User: What surface does this 85-residue minibinder cover on its target, an outer membrane protein beta-barrel domain-containing protein from Bacteroidota?

Target: MKKRKLWQKVCSAILSVGALLFSQSTAQAQSNLPGLLLKIGLHLEQVALPGVSGLKYGLNPGILIGAEYQYKSTGKVTLFHSLEYSVSANKSYGANNVFSTYFGPRFVNKDNQISLGVGGGFNLFRPANPLYQNKQTDYVRKATQGKWLAGATVKYGHQFGKYIPYASYGCYVDTPFLNSSSSILPHQFIQVGLKMAGS

Starting binder: SSKEFKYFLKAFFLYMEIIQKLQKEDDEDAREIQSNILQIYQDGGGNLEKLKKYLEERKEYLKKKGSPALKKVEKMLKKVEKVLQ

Modelled complex:
Amino acid sequence: MKKRKLWQKVCSAILSVGALLFSQSTAQAQSNLPGLLLKIGLHLEQVALPGVSGLKYGLNPGILIGAEYQYKSTGKVTLFHSLEYSVSANKSYGANNVFSTYFGPRFVNKDNQISLGVGGGFNLFRPANPLYQNKQTDYVRKATQGKWLAGATVKYGHQFGKYIPYASYGCYVDTPFLNSSSSILPHQFIQVGLKMAGS
Amino acid sequence: SSKEFKYFLKAFFLYMEIIQKLQKEDDEDAREIQSNILQIYQDGGGNLEKLKKYLEERKEYLKKKGSPALKKVEKMLKKVEKVLQ
């Protein structure tokens, strides 16, 4: 009850904060404020420590959707807050359904932007339904496993009018919080997509 | 600094190596092994004795089946045994 319920409460709180921030941005957007950006893209992910050495094992393709809010600033540095959903799948590993929020500085120079974010969220992981074989009589039913995550990202975008194509690199670690002991599994990912004004 | 920390790191990196290499497999037996090793890692937090036990049982099963995944399991089992020494 204690640790499992605590992680569920933490994940709910993260989602609630993201939803409130998105609702606040939506209210501002009805006045045509350019602080809210919607985004869609390809999400390529793998189980790996950060770095290029893991890329030889291939990336699992998927999709990302999300929203970013850019806070107002008078300088070339501003803050952003994002709420993201991504999915990626591998026949051997399973499917990651990742809900995440990132916050950090965004450096803007003319039409170029570089964003650094740290954040967290959760992964509703669906194993590829592999089971221990009958020798131990361990039939593991296919089950969605909740995992807490924490991560960091770097994003580069270039503004073409109201559209901002972008690429990002990030990493996160996740750990199960439902019916399991703690273990840390690192992931790295690449995203390529488009951000655009919400209204 | 301690033997326990050094062992933990060896186990972690061995699990990571195995999980990453198996992500590329198209063979059904290898994909099943990948999924089971991932579950063992998540349940056991890097326990190599549990992994060894699973691989030994899998080796016998694959030998009877005549599966091409047998060589991969034997290679993994050798690596696990080396770390456990």

Expert: It lies across several loops and adjoining strands. Helix 1 covers a largely hydrophobic patch around target V47, L49, Y57 and P186. Helix 2 runs from target S92 toward the polar Q145, K147 and S183, while helix 3 reaches target Y132. All structures and binding effects here are computed rather than measured, so experiments might disagree.

User: Is the F12I and K21R variant a poorer binder than the starting design?

Expert: Yes, it is predicted to be poorer. In helix 1, F12 rests against target L49 and P186, whereas isoleucine finds no lasting contact. Arginine at 21 meets target Y57 just as lysine does, so the missing ring is the likelier cause, though this trial cannot separate them.

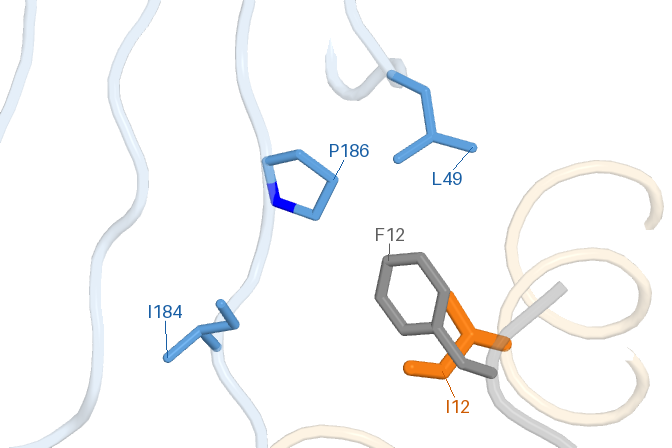
F12I beside target L49, I184 and P186, with the old side chain gray, the new one orange and target residues blue. Here and below, any dashes link polar atoms that lie close in one sampled model; only those that persist from model to model count as bonds in the text.

User: Are G45E and R58Y likely to make the binder stickier?

Expert: No, it is expected to be far less sticky, with no reliable bound arrangement. Loop residue G45 skims target S181 and S183, and R58 in helix 3 has no steady partner. Those sparse contacts explain little, although the loop may need glycine's flexibility.

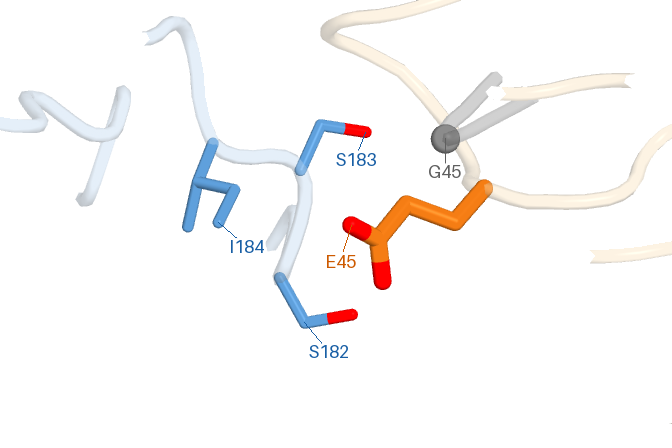
G45E beside target S182, S183 and I184.

User: By your best estimate, do F12V and Q42A strengthen, weaken or preserve binding?

Expert: They weaken it greatly, by this prediction, leaving the binder's placement uncertain. Valine shortens the reach toward target L49 and P186, and alanine cannot form the hydrogen bonds that Q42, in helix 2, makes to target Q145 and K147. Either loss could matter.

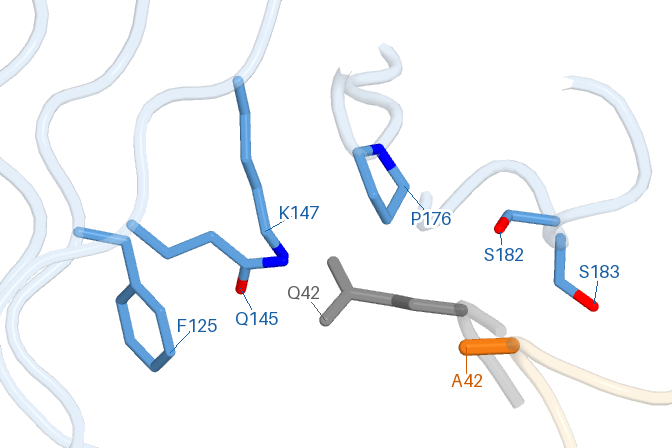
Q42A beside target Q145, K147 and S183.

User: What verdict would you give Q23R with Y54M?

Expert: Unfavourable; predicted binding drops sharply, and no convincing complex emerges. Q23 in helix 1 sits against target V47, and Y54 in helix 3 against target Y132. A long, charged arginine may fit poorly, or methionine may be a poor substitute for the ring.

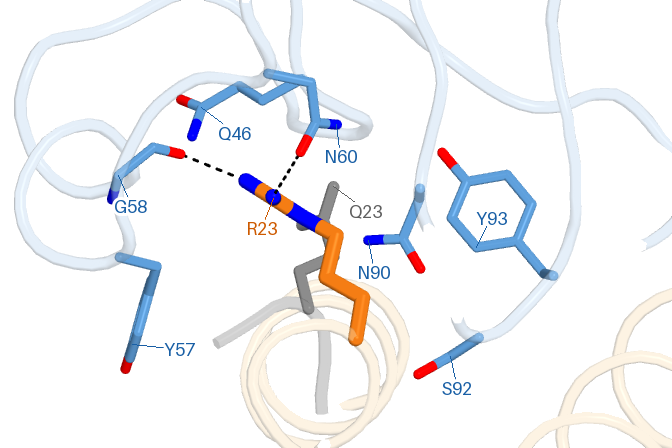
Q23R beside target Q46, N90 and Y93.

User: Does Q42E give better affinity than the working design, still the starting sequence?

Expert: No, modelled affinity is about equal. Glutamate trades hydrogen bonds to target Q145 and K147 for a salt bridge with that lysine, but also lies near target D174. Repulsion there may cancel the attraction. Q42 stays.

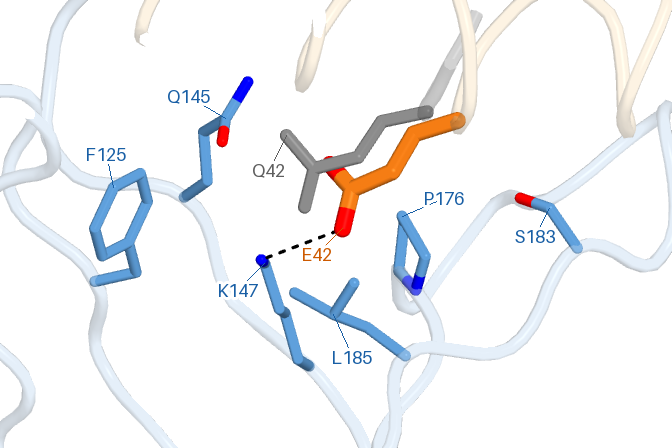
Q42E beside target Q145, K147 and P176.

User: Would Y41L with D43Q be a step backward?

Expert: Yes, computed binding worsens. In helix 2, Y41 lies along target S183, I184 and L185 and hydrogen-bonds to the I184 backbone. Leucine has no hydroxyl and hardly reaches that stretch, which plausibly costs binding. Meanwhile, binder position 43 moves its backbone hydrogen bond from target S181 to N179.

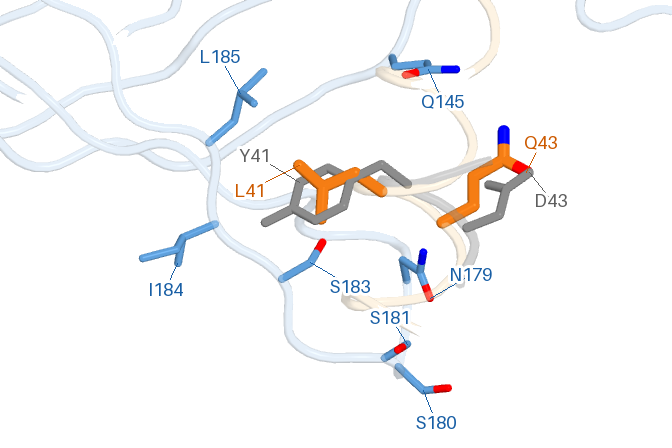
Y41L and D43Q beside target N179, S181, I184 and L185.

User: Is the variant with Q20L, Q34T and Y54F a poorer binder?

Expert: No, it is predicted to be better, and becomes the working design. Leucine at 20 gives up a hydrogen bond to the target V47 backbone and lies against target G54 and Y57. T34 and F54 keep their predecessors' partners, target S92 and Y132. New hydrogen bonds from binder N36 and R58 to target P130 and Y132 may help, but this trial singles out no replacement.

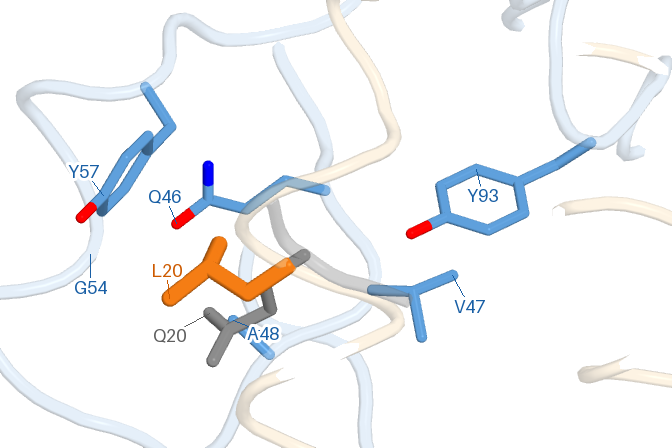
Q20L beside target V47, G54 and Y57.

User: Are F13L, E32K and D43L likely to make it stickier?

Expert: No, likely less sticky, according to the prediction. Leucine at 13 only grazes target L49, which phenylalanine covers. In helix 2, K32 settles against target N129 where glutamate has just glancing contacts, and position 43 stays peripheral. Reduced hydrophobic contact is one possible cause.

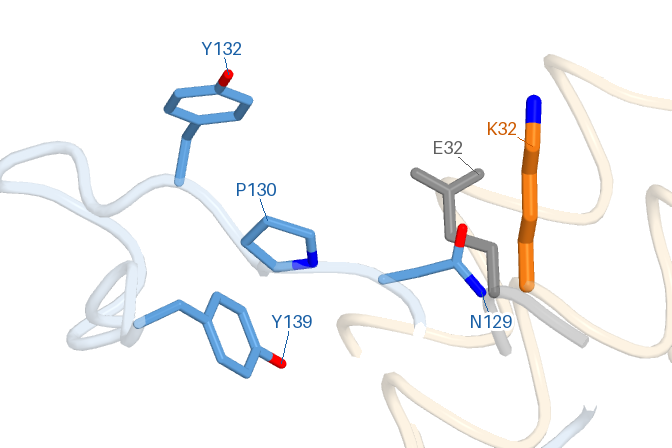
E32K beside target N129, Y132 and Y139.

User: What is your estimate for L22K, D43Q and G44L: stronger, weaker or preserved binding?

Expert: Much weaker, by this estimate, with no dependable placement. Beforehand, the backbone of L22 in helix 1 bonds to target S92, while D43 and G44 only brush target S181. Added charge at 22 or bulk at the end of helix 2 might disturb the binder's own packing.

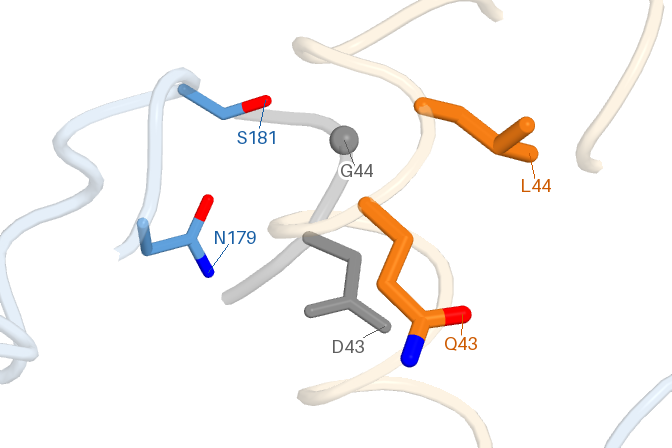
D43Q and G44L, overlaid on the earlier design's pose, beside target N179 and S181.

User: What is your verdict on L20Q?

Expert: Favourable; predicted binding goes up, and the replacement is kept. Glutamine retains contact with target Y57 and restores the hydrogen bond to the target V47 backbone, which leucine's side chain cannot make. This reversal suggests that the earlier gain comes from Q34T, Y54F or both.

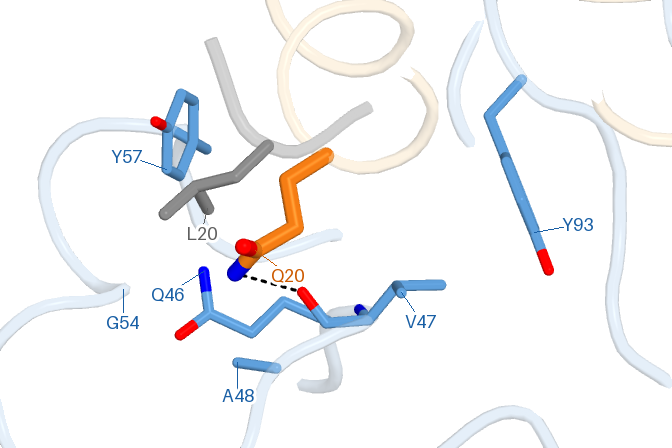
L20Q beside target V47, A48 and Y57.

User: Does F13K give better affinity than this working design has?

Expert: No, poorer predicted affinity. F13 in helix 1 leans on target L49, while lysine holds no steady contact. As the only replacement in this trial, it suggests that this hydrophobic spot prefers a ring to a flexible, charged chain.

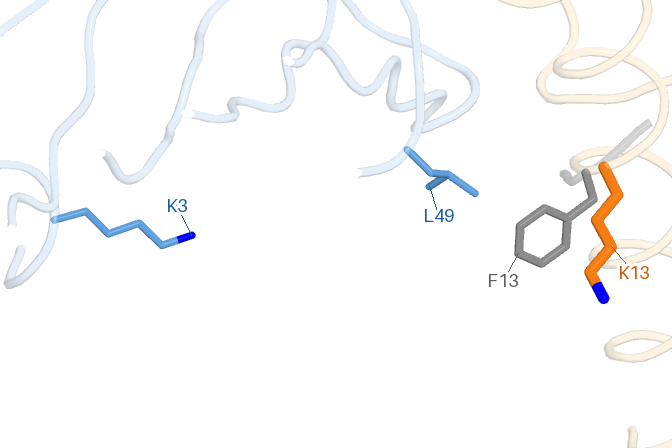
F13K beside target K3 and L49.

User: Would combining F13K with K24I and G44P be a step backward?

Expert: Yes, modelled binding worsens greatly. Position 13 again loses target L49. Isoleucine at 24, in helix 1, still meets target Y57 but lacks lysine's hydrogen bond to the target K56 backbone. P44 touches target N179 yet may distort helix 2, since binder Q39 and Q42 both lose their bonds to target Q145.

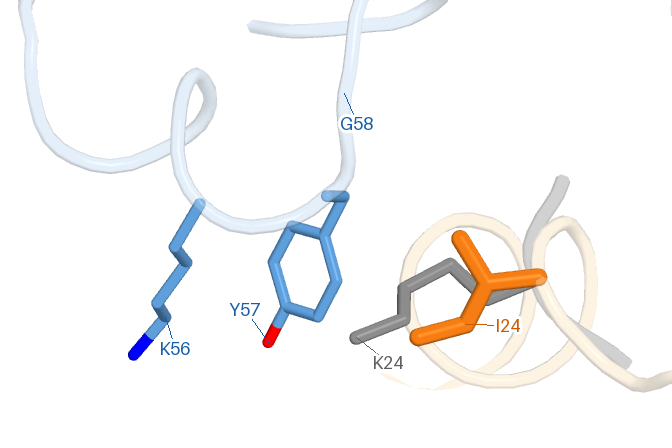
K24I beside target K56 and Y57.

User: Is the Q20E, E32I and Y41F variant a poorer binder?

Expert: Yes, far poorer in the prediction, with no trustworthy bound structure. In the working design, Q20 bonds to the target V47 backbone, E32 to target Y132 and Y139, and Y41 to the target I184 backbone. Each replacement removes a hydrogen-bond donor or acceptor, so the losses may add up.

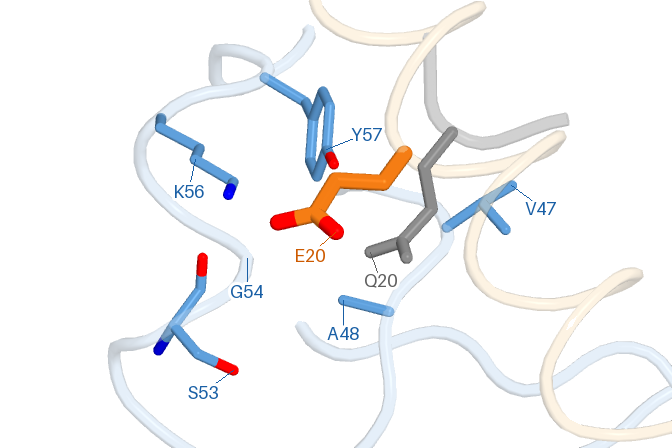
Q20E, overlaid on the earlier design's pose, beside target V47 and Y57.

User: Are F13M and E25M likely to make the binder stickier?

Expert: No, it is expected to be much less sticky. Methionine at 13 keeps the contact with target L49, but loop position 25 loses its backbone hydrogen bond to target S92. Binder Q23 and Q42 also lose bonds, hinting at a wider disturbance; the local changes hardly explain so large a drop.

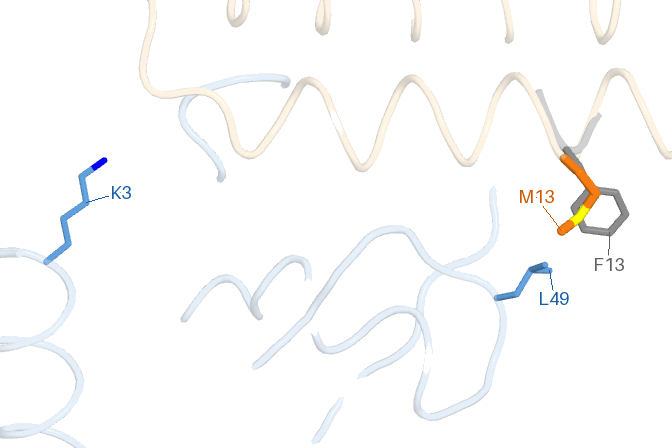
F13M beside target K3 and L49.

User: Would you estimate that M16L and K21G strengthen, weaken or preserve binding?

Expert: They strengthen it, by this prediction, and both join the working design. In helix 1, position 16 keeps target P186 and exchanges target V47 and A48 for L49, while glycine at 21 nearly lets go of target Y57. Branched leucine may suit the hydrophobic patch, but the contacts do not clearly explain the gain.

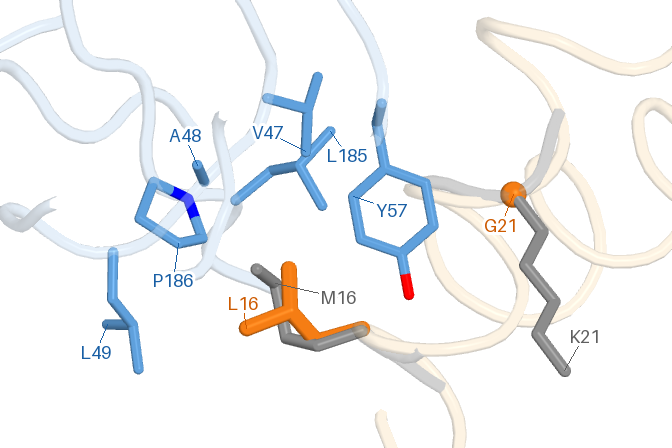
M16L and K21G beside target L49, Y57 and P186.

User: What verdict would you give Q23W with Q42L?

Expert: Unfavourable; computed binding falls steeply. Q23 nestles among target Q46, V47 and Y93 and bonds to the V47 backbone, whereas tryptophan only rests on target N90. Leucine at 42 touches target F125 and K147 but forfeits glutamine's side-chain hydrogen bonds. Hydrophobic bulk seems a poor trade at one or both sites.

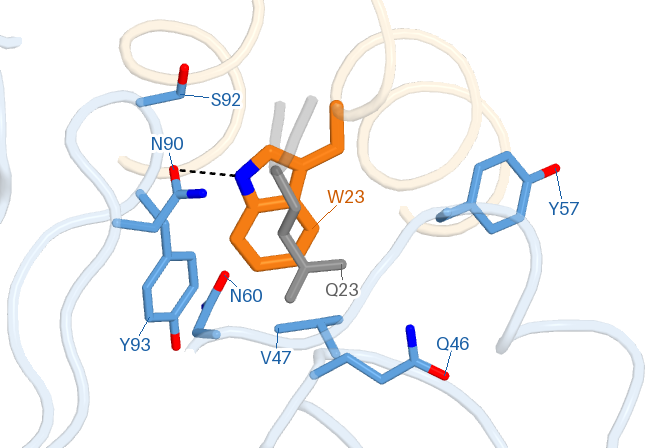
Q23W beside target Q46, V47, N90 and Y93.

User: Do Q23S, Q39D and E57N give better affinity?

Expert: No, predicted affinity is far poorer, and the binder shifts position. Serine at 23 keeps target Y93 but loses target Q46 and V47. Aspartate at 39, in helix 2, swaps a bond to target Q145 for one to the target L131 backbone. In helix 3, N57 loses a faint contact with target Q136. The shorter side chains may lack the necessary reach.

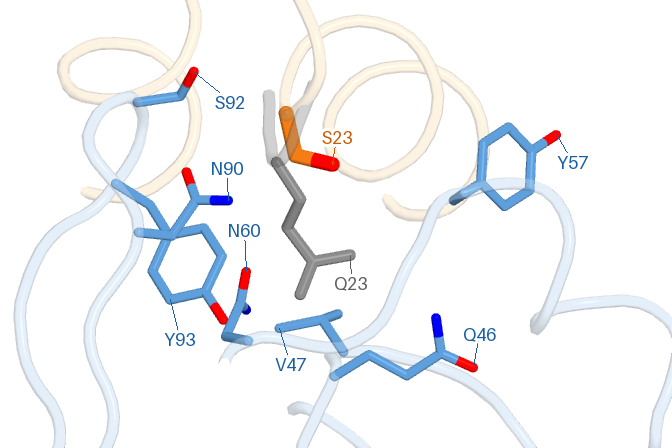
Q23S beside target V47, S92 and Y93.

User: Which design comes out best overall, and what does this target want?

Expert: The best carries M16L, K21G, Q34T and Y54F. It is predicted to bind far better than the start, with a confidently modelled interface.

Final binder: SSKEFKYFLKAFFLYLEIIQGLQKEDDEDAREITSNILQIYQDGGGNLEKLKKFLEERKEYLKKKGSPALKKVEKMLKKVEKVLQ

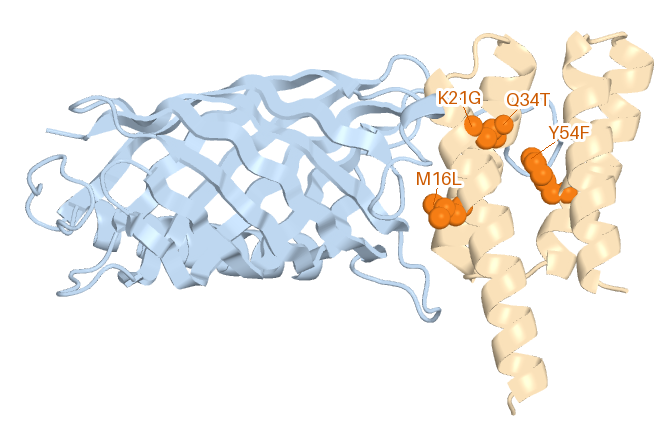
The final complex, with the target pale blue, the binder pale orange and side chains that differ from the start as orange spheres.

On helix 1, the predictions favor hydrophobic F12, F13 and L16 over target L49 and P186, followed by Q20 and Q23, whose amides reach the target V47 backbone. On helix 2, they favor Y41 along target S183 and I184, and polar Q39 and Q42 facing target Q145, with glutamate tolerated at 42 beside target K147. Binder L38 covers target Y93 and F125, while binder N36, F54 and R58 gather around target Y132, although positions 36 and 38 are never varied.

The clearest things to avoid are lysine at binder position 13 and leucine at 20. Less certainly, because those replacements come in groups, the predictions disfavor shrinking F12, replacing Q23 or Y41, making position 42 nonpolar, and giving up the glycines at 44 and 45. Overall, they favor large nonpolar side chains on the hydrophobic patch, with hydrogen-bonding groups long enough to reach the target's exposed backbone.